Q: The target is the divalent-cation tolerance protein CutA from Flexivirga: MPAIVEHVVKSRLAAAGHMAHIESTYWWDGQLEHQPEVRATFNTTPAMFDAIQAEVTRLHPYETPSIVAVPLHGASEQYVHWLTDEIRR

The starting design is a 67-residue minibinder: SNSFFGSDDDGLAQLQFYASAEDFDDPDAQRAVATLIDARAAGFPDETIDAIRDSWREAREKRKEKQ

The two are predicted to dock like this:
Amino acid sequence: MPAIVEHVVKSRLAAAGHMAHIESTYWWDGQLEHQPEVRATFNTTPAMFDAIQAEVTRLHPYETPSIVAVPLHGASEQYVHWLTDEIRR
Amino acid sequence: SNSFFGSDDDGLAQLQFYASAEDFDDPDAQRAVATLIDARAAGFPDETIDAIRDSWREAREKRKEKQ
């Protein structure tokens, strides 16, 4: 996972990547699961969704990871400028 | 000032991916990822990278069956 996050950012598909250890509770195959997980979060644009999904899916050695896209309602102007500049390099 | 985005393509997004903590800490998984990244840097086609990844997935499943 850390190498995948580094690769995505180095490839200019996202301006940043973050990892957090989380505790997850969810229904799976009729059972209520309680699992420790790691969530990787990429700050990017909707245009990069397909490229990031393909790269993560290709490089993930043990399962196809779930992906969720969260549109940002807004951001400071300096943050927008920084993010878009980094993914254009 | 701040920018506010509608539902169009000029906005920003966060993409979130989830993995088990067990697999995150697995040294074999970490080595497999490094191998796939090296193969991609060496210019191997996508189909070859997918085949290598699938080989790692199969080998991991076999180790779990023999425990």

Where do they meet?

A: The binder's strand, residues 13–19, pairs with target strands around Ala40 and Val68. Its helices cover the target's N-terminus and the stretch from Glu55 to Glu63. All structures and binding outcomes here are computational estimates, and none has been measured.

Q: Binder Gly11 grazes target Pro46, Phe24 rests on target Met1, Pro2, Met19 and Val38, and Arg53 hydrogen-bonds to target Thr57. How does the G11Q, F24Y, R53K mutant stack up against the starting design?

A: Roughly level in predicted binding, so the parent sequence, meaning the best design so far, stays. Binder Tyr24 keeps the ring's contacts, Lys53 keeps the hydrogen bond and Gln11 remains peripheral, which probably explains the tolerance.

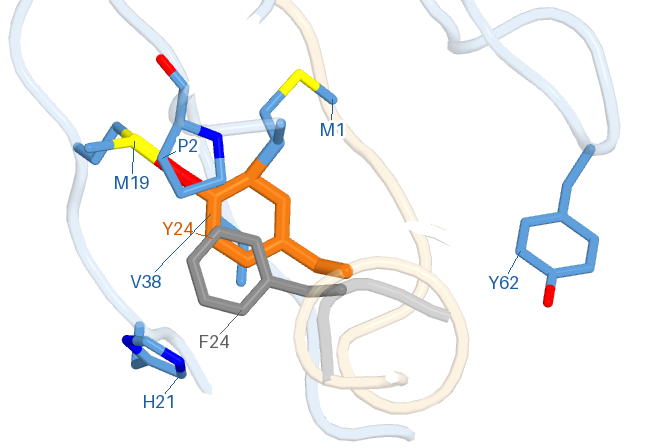
F24Y is shown near target Met1, Pro2 and Val38, with the old side chain gray, the new one orange and target residues blue. The close-ups each come from a single predicted structure, whose polar contacts are dashed; only those that persist from model to model count as bonds in the text.

Q: Consider L15I with A41E. Binder Leu15 sits against target Thr44, Phe49 and Ile52, while Ala41, in the binder's second helix, has no lasting partner. Do they raise, lower or preserve binding?

A: They raise predicted binding, and this becomes the parent sequence. Binder Ile15 adds target Ile67 and Ala69, while Glu41 makes no stable contact. Isoleucine's branch near the backbone suits strands and may fit this hydrophobic pocket better.

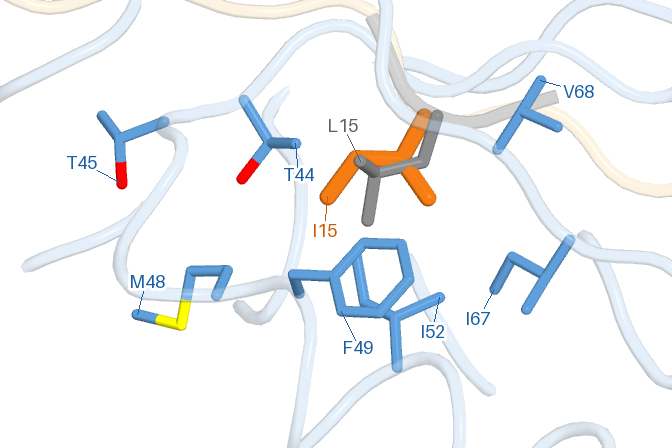
L15I is shown with target Phe49, Ile52 and Ile67.

Q: Binder Ala13 touches target Thr45 and Pro46, and Ile15 occupies that pocket. True or false: A13F with I15L changes binding very little.

A: False; predicted binding deteriorates. Binder Phe13 trades target Thr45 for Pro71, and Leu15 loses target Thr44. Either the bulky ring or the reshaped pocket contact could be responsible.

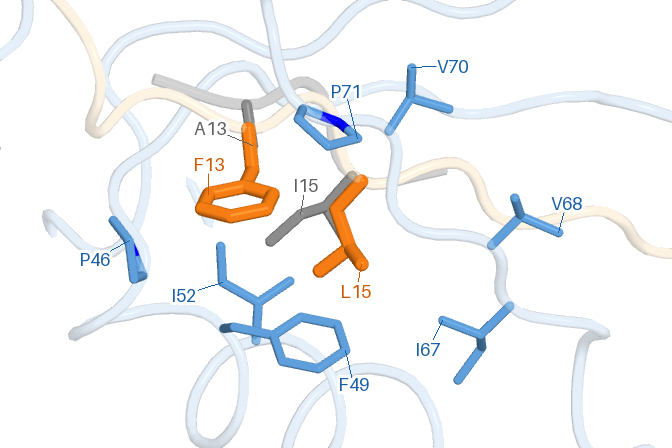
A13F and I15L are shown with target Pro46, Phe49 and Pro71.

Q: The binder's loop residue Leu12 nestles among target Leu72, Tyr79, Val80 and Leu83, and its third-helix Asp50 forms a salt bridge with target Arg58. What consequence do L12I and D50V have?

A: Modelled binding becomes weaker. Binder Ile12 keeps the same partners, but Val50 hardly reaches target Arg58, so losing the salt bridge with nothing in exchange is the likelier cause.

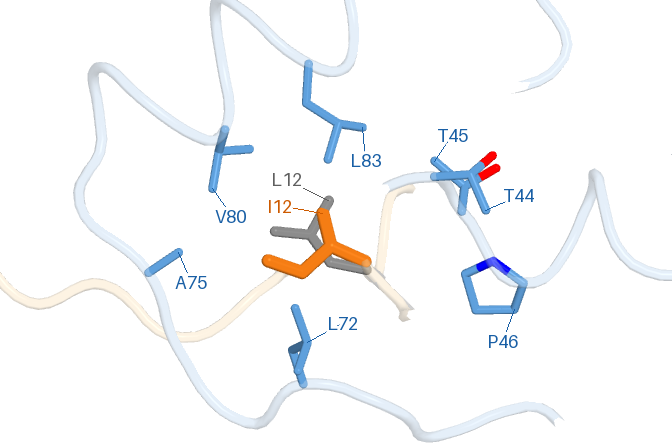
L12I is shown with target Leu72, Val80 and Leu83.

Q: Suppose L12Y, F24N and R40K were present, where binder Leu12 and Phe24 cover their hydrophobic patches and Arg40 pairs with target Glu55. Would this be a poorer binder?

A: Yes, a poorer one by prediction. Binder Tyr12 exchanges target Tyr79 for Thr45, Asn24 loses target Pro2 and Met19, and Lys40 retains the salt bridge. Altered hydrophobic packing may be the cost, though no single mutation can be blamed.

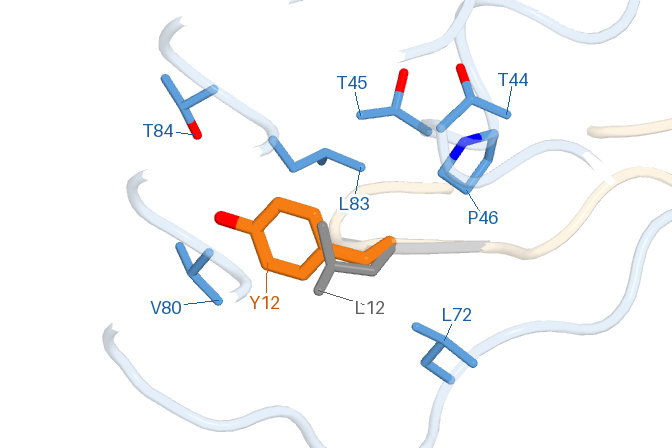
L12Y is shown with target Thr45, Leu72 and Leu83.

Q: How does F24D with R40N compare with the parent sequence? These replace the binder's ring by target Met1 and its partner for target Glu55.

A: It falls far behind in predicted binding. Binder Asp24 hydrogen-bonds to the backbone of target Met1 but packs only against Val38. Binder Asn40 gives up the salt bridge for hydrogen bonds to target His7 and Arg58. Placing charge on a nonpolar patch while losing an ion pair plausibly compounds the damage.

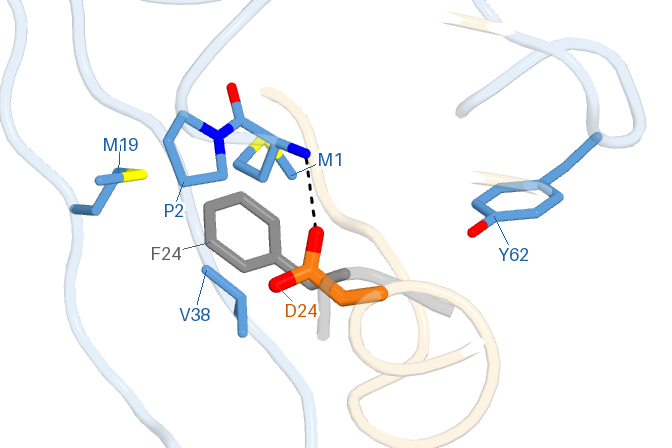
F24D is shown with target Met1, Met19 and Val38.

Q: Consider Q14E, I15L and D50R. Binder Gln14 hydrogen-bonds to target Asn43, Ile15 fills the pocket, and Asp50 pairs with target Arg58. Is binding raised, lowered or preserved?

A: Lowered, in the predictions. Binder Glu14 loses the Asn43 bond, Leu15 loses target Ile67, and Arg50 finds no steady partner, perhaps repelled by target Arg58. All three could contribute.

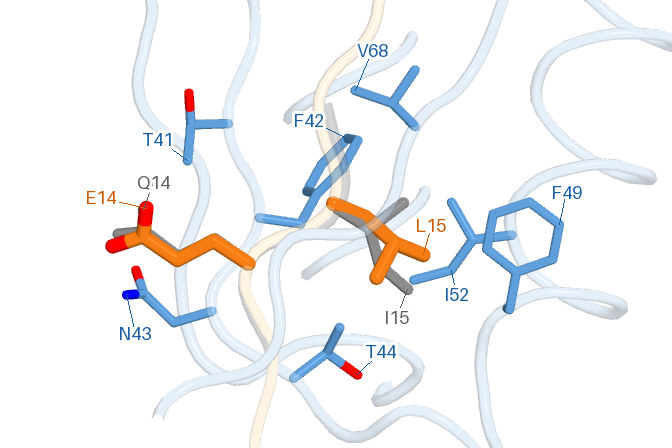
Q14E and I15L are shown with target Asn43, Phe49 and Ile52.

Q: Binder Ala19 pairs with the backbone of target Val38, Ala21 touches target Pro36 and Glu37, and Ala29 meets target Met1 and Tyr62. True or false: A19R, A21W and A29W together change binding very little.

A: False; computed binding deteriorates. Binder Arg19 and Trp29 reach additional target residues, including His60, and Trp21 swaps target Glu37 for Val38. However, binder Tyr18 loses its backbone bond to target Ser66. So much bulk may disturb the fit despite the added contacts.

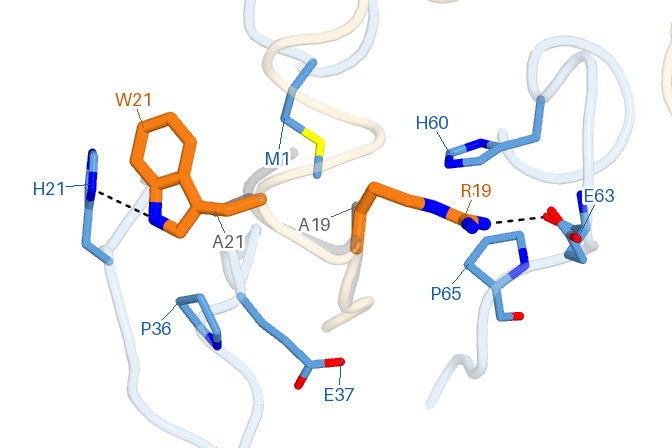
A19R and A21W are shown with target Met1, Pro36 and His60.

Q: What follows from L12I with A19Q, at the binder's contacts with target Leu72 and Val38?

A: Predicted binding is essentially unchanged, and neither mutation is carried forward. Binder Ile12 keeps leucine's partners, and Gln19 adds target Met1. The bond to target Ser66 disappears here too, so it seems dispensable.

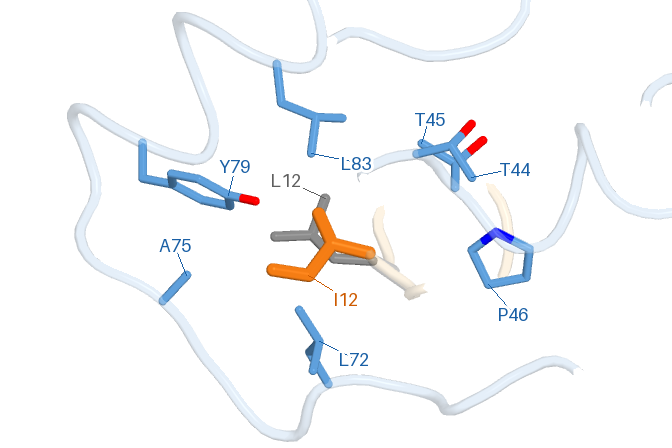
L12I is shown with target Leu72, Tyr79 and Leu83.

Q: Binder Ile15 sits in its pocket, Phe17 lies among target Ile4, Phe42, Val56 and Pro65, and Asp46 pairs with target Arg58. With I15F, F17Y and D46I, would the binder be poorer?

A: Yes, it is expected to be. Binder Phe15 gains target Pro46 and Met48 but loses Ile67, Tyr17 leaves target Ile4 and Phe42, and Ile46 cannot form the salt bridge. The larger strand residues may fit less well, but the lost charge could also matter.

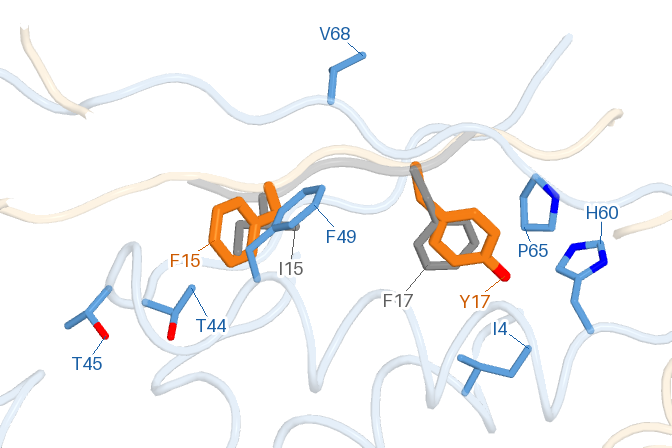
I15F and F17Y are shown with target Ile4, Phe49 and Pro65.

Q: Binder Ala19 pairs with target Val38, while second-helix Val33 and Ile37 share a target surface formed by Ala3, Ile4, His7, Leu59 and Pro61. How does A19Q, V33T, I37V stack up?

A: Ahead in predicted binding, making it the new parent sequence. Binder Gln19 adds target Met1, Thr33 drops target Ala3, and Val37 adds target Ile4. Binder Leu36 and Arg40 also gain contacts, so the helix may settle better, though the credit cannot be divided.

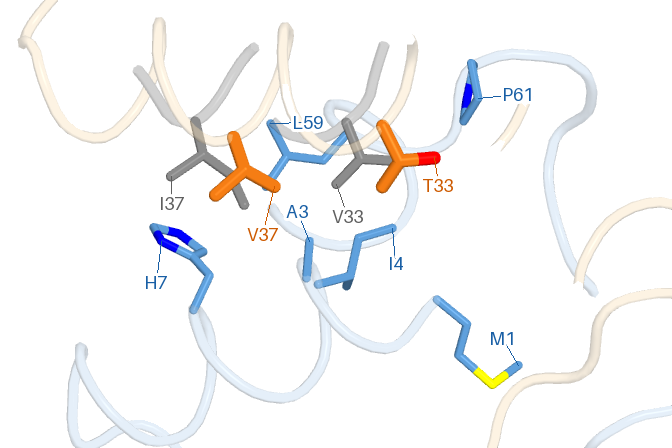
V33T and I37V are shown with target Ala3, Ile4 and His7.

Q: Consider Q19A with E41A. Binder Gln19 touches target Met1, and Glu41 now has a hydrogen bond to target His7 and a salt bridge to target Lys10. Does binding rise, fall or hold?

A: It is predicted to fall. The alanines lose all those side-chain contacts, suggesting that at least one of these longer residues is useful.

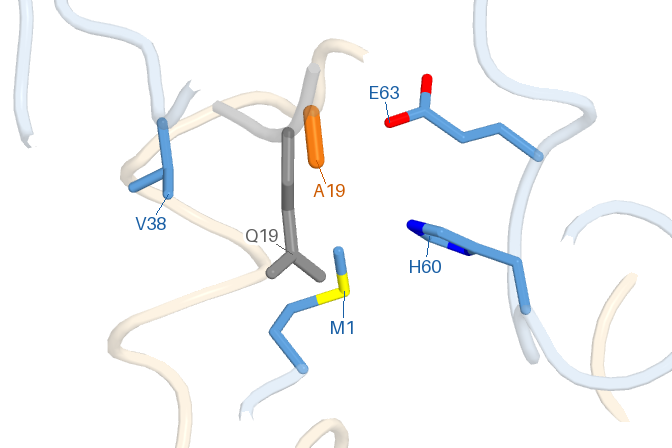
Q19A is shown with target Met1 and Val38.

Q: True or false: combining Q19A and E41A with I15L, at the binder's contact with target Phe49 and Ile52, changes the parent sequence's binding very little.

A: False; predicted binding deteriorates sharply. Only I15L separates this from the previous mutant, which points to a preference for isoleucine. Binder Leu15 touches the same residues as Ile15, so its contacts alone do not explain the gap.

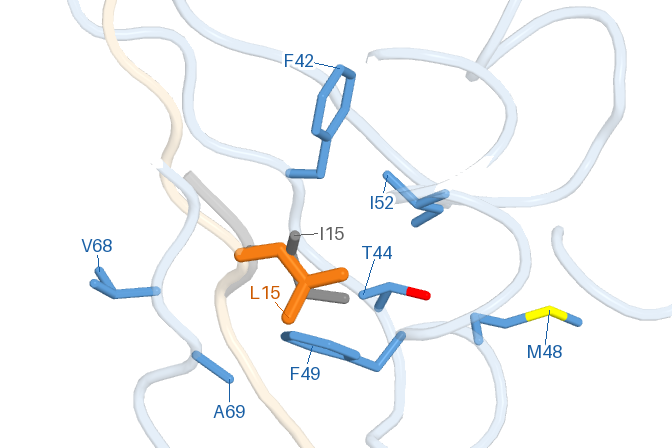
I15L is shown with target Phe49, Ile52 and Ala69.

Q: Binder Leu12 now meets target Leu72, Tyr79 and Leu83, and Phe24 meets target Met1, Pro2 and Val38. What consequence do L12A and F24S have?

A: Computed binding becomes weaker. Binder Ala12 retains only target Leu72, and Ser24 only target Val38. Shrinking both probably leaves too much hydrophobic surface uncovered.

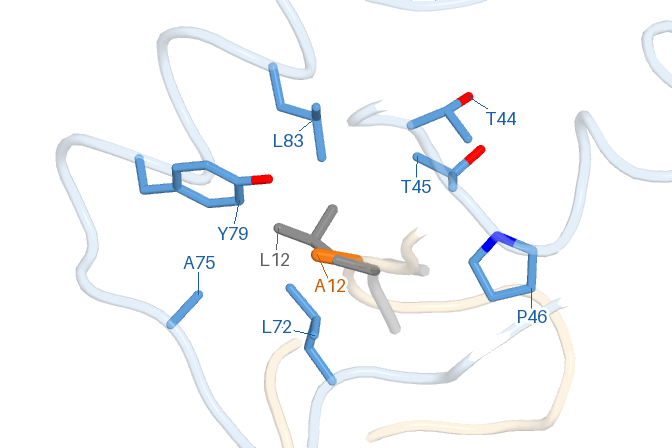
L12A is shown with target Leu72, Tyr79 and Leu83.

Q: In the binder's third helix, Asp50 pairs with target Arg58, and Trp56 brushes target Pro61 and Tyr62. Suppose D50F and W56Y were present. Would it bind more poorly?

A: No, it is predicted to bind better, and becomes the parent sequence. Binder Phe50 lies against target Arg58, while Tyr56 stays marginal. An aromatic face can suit arginine, and binder Asp46 still supplies a salt bridge, though W56Y may contribute too.

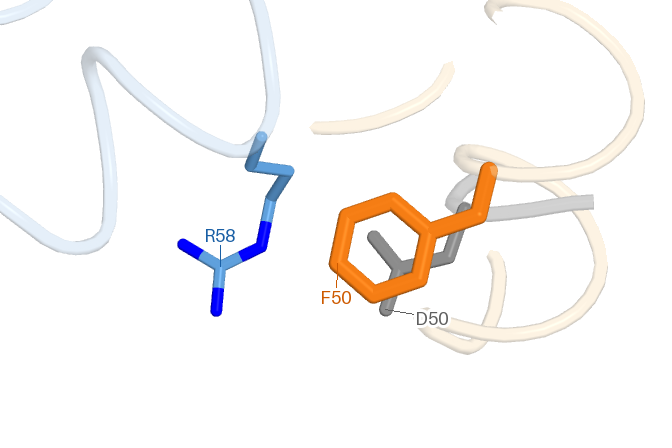
D50F is shown with target Arg58.

Q: In the binder's first helix, Asp23 touches target Tyr62 near the like-charged Glu63, and Phe24 covers the target's N-terminus. Where does D23M with F24T stand against the parent sequence?

A: About level in modelled binding, so it is not kept. Binder Met23 contacts target Tyr62 and Glu63, while Thr24 keeps only target Val38. Relief of charge repulsion, or new hydrogen bonds from binder Ser1 and Ser3, may offset the lost ring.

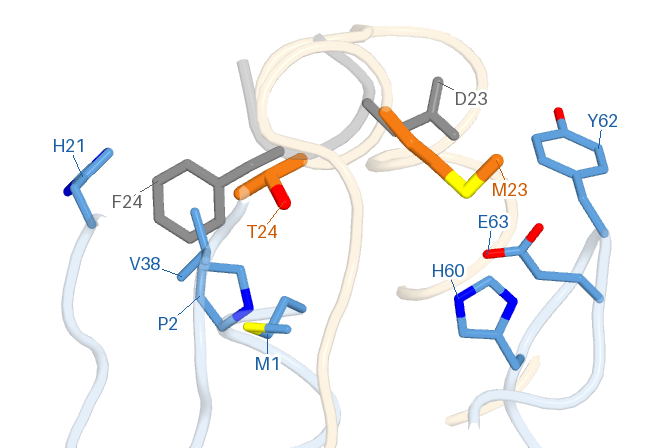
D23M and F24T are shown with target Val38, Tyr62 and Glu63.

Q: Consider D10G with L12V in the binder's loop, where Asp10 has no regular partner and Leu12 touches target Leu72 and Leu83. Do they raise, lower or preserve binding?

A: They preserve predicted binding, and the parent sequence stays. Binder Val12 holds both contacts and adds target Val80, while Gly10 remains unengaged. Valine apparently suffices for this patch.

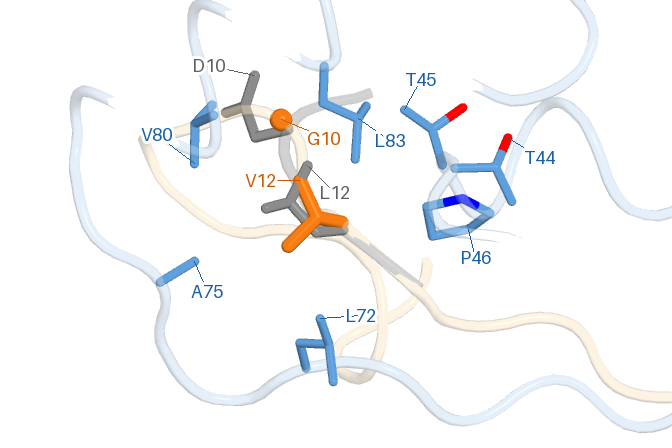
D10G and L12V are shown with target Leu72, Val80 and Leu83.

Q: Which design is best overall?

A: The one carrying L15I, A19Q, V33T, I37V, A41E, D50F and W56Y. Its interface is confidently modelled, and it is predicted to bind far better than the start: SNSFFGSDDDGLAQIQFYQSAEDFDDPDAQRATATLVDAREAGFPDETIFAIRDSYREAREKRKEKQ

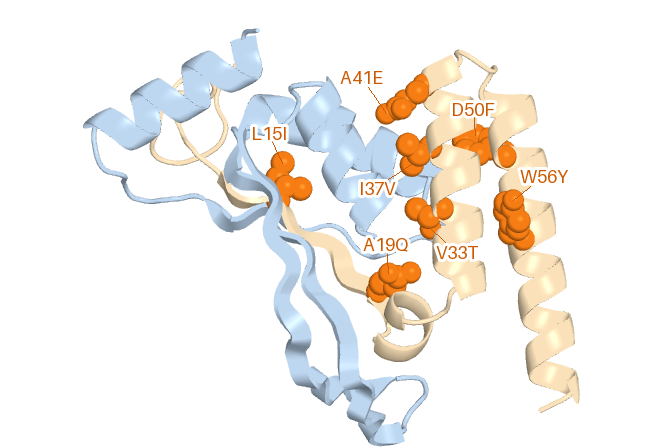
The final complex is shown with the target pale blue, the binder pale orange and the changed side chains as orange spheres.

Q: What does this target want from a binder?

A: The predictions favor a backbone-paired binder strand with Ile15 against target Phe49 and Ile52, Phe17 against target Phe42 and Val56, and glutamines at 14 and 19. Binder position 12 suits a medium aliphatic side chain. Position 24 accepts either phenylalanine or tyrosine, and tolerates threonine alongside Met23.

In the binder's helices, they favor Thr33 and Val37 by target Ile4, Arg40 and Glu41 opposite target Glu55 and Lys10, and Asp46 with Phe50 around target Arg58.

They disfavor leucine at binder position 15. Less certainly, because these mutations come in combinations, they also disfavor larger residues at 13, 15 and 17, alanine or tyrosine at 12, aspartate, asparagine or serine at 24, valine or arginine at 50, and simultaneous bulk at 19, 21 and 29.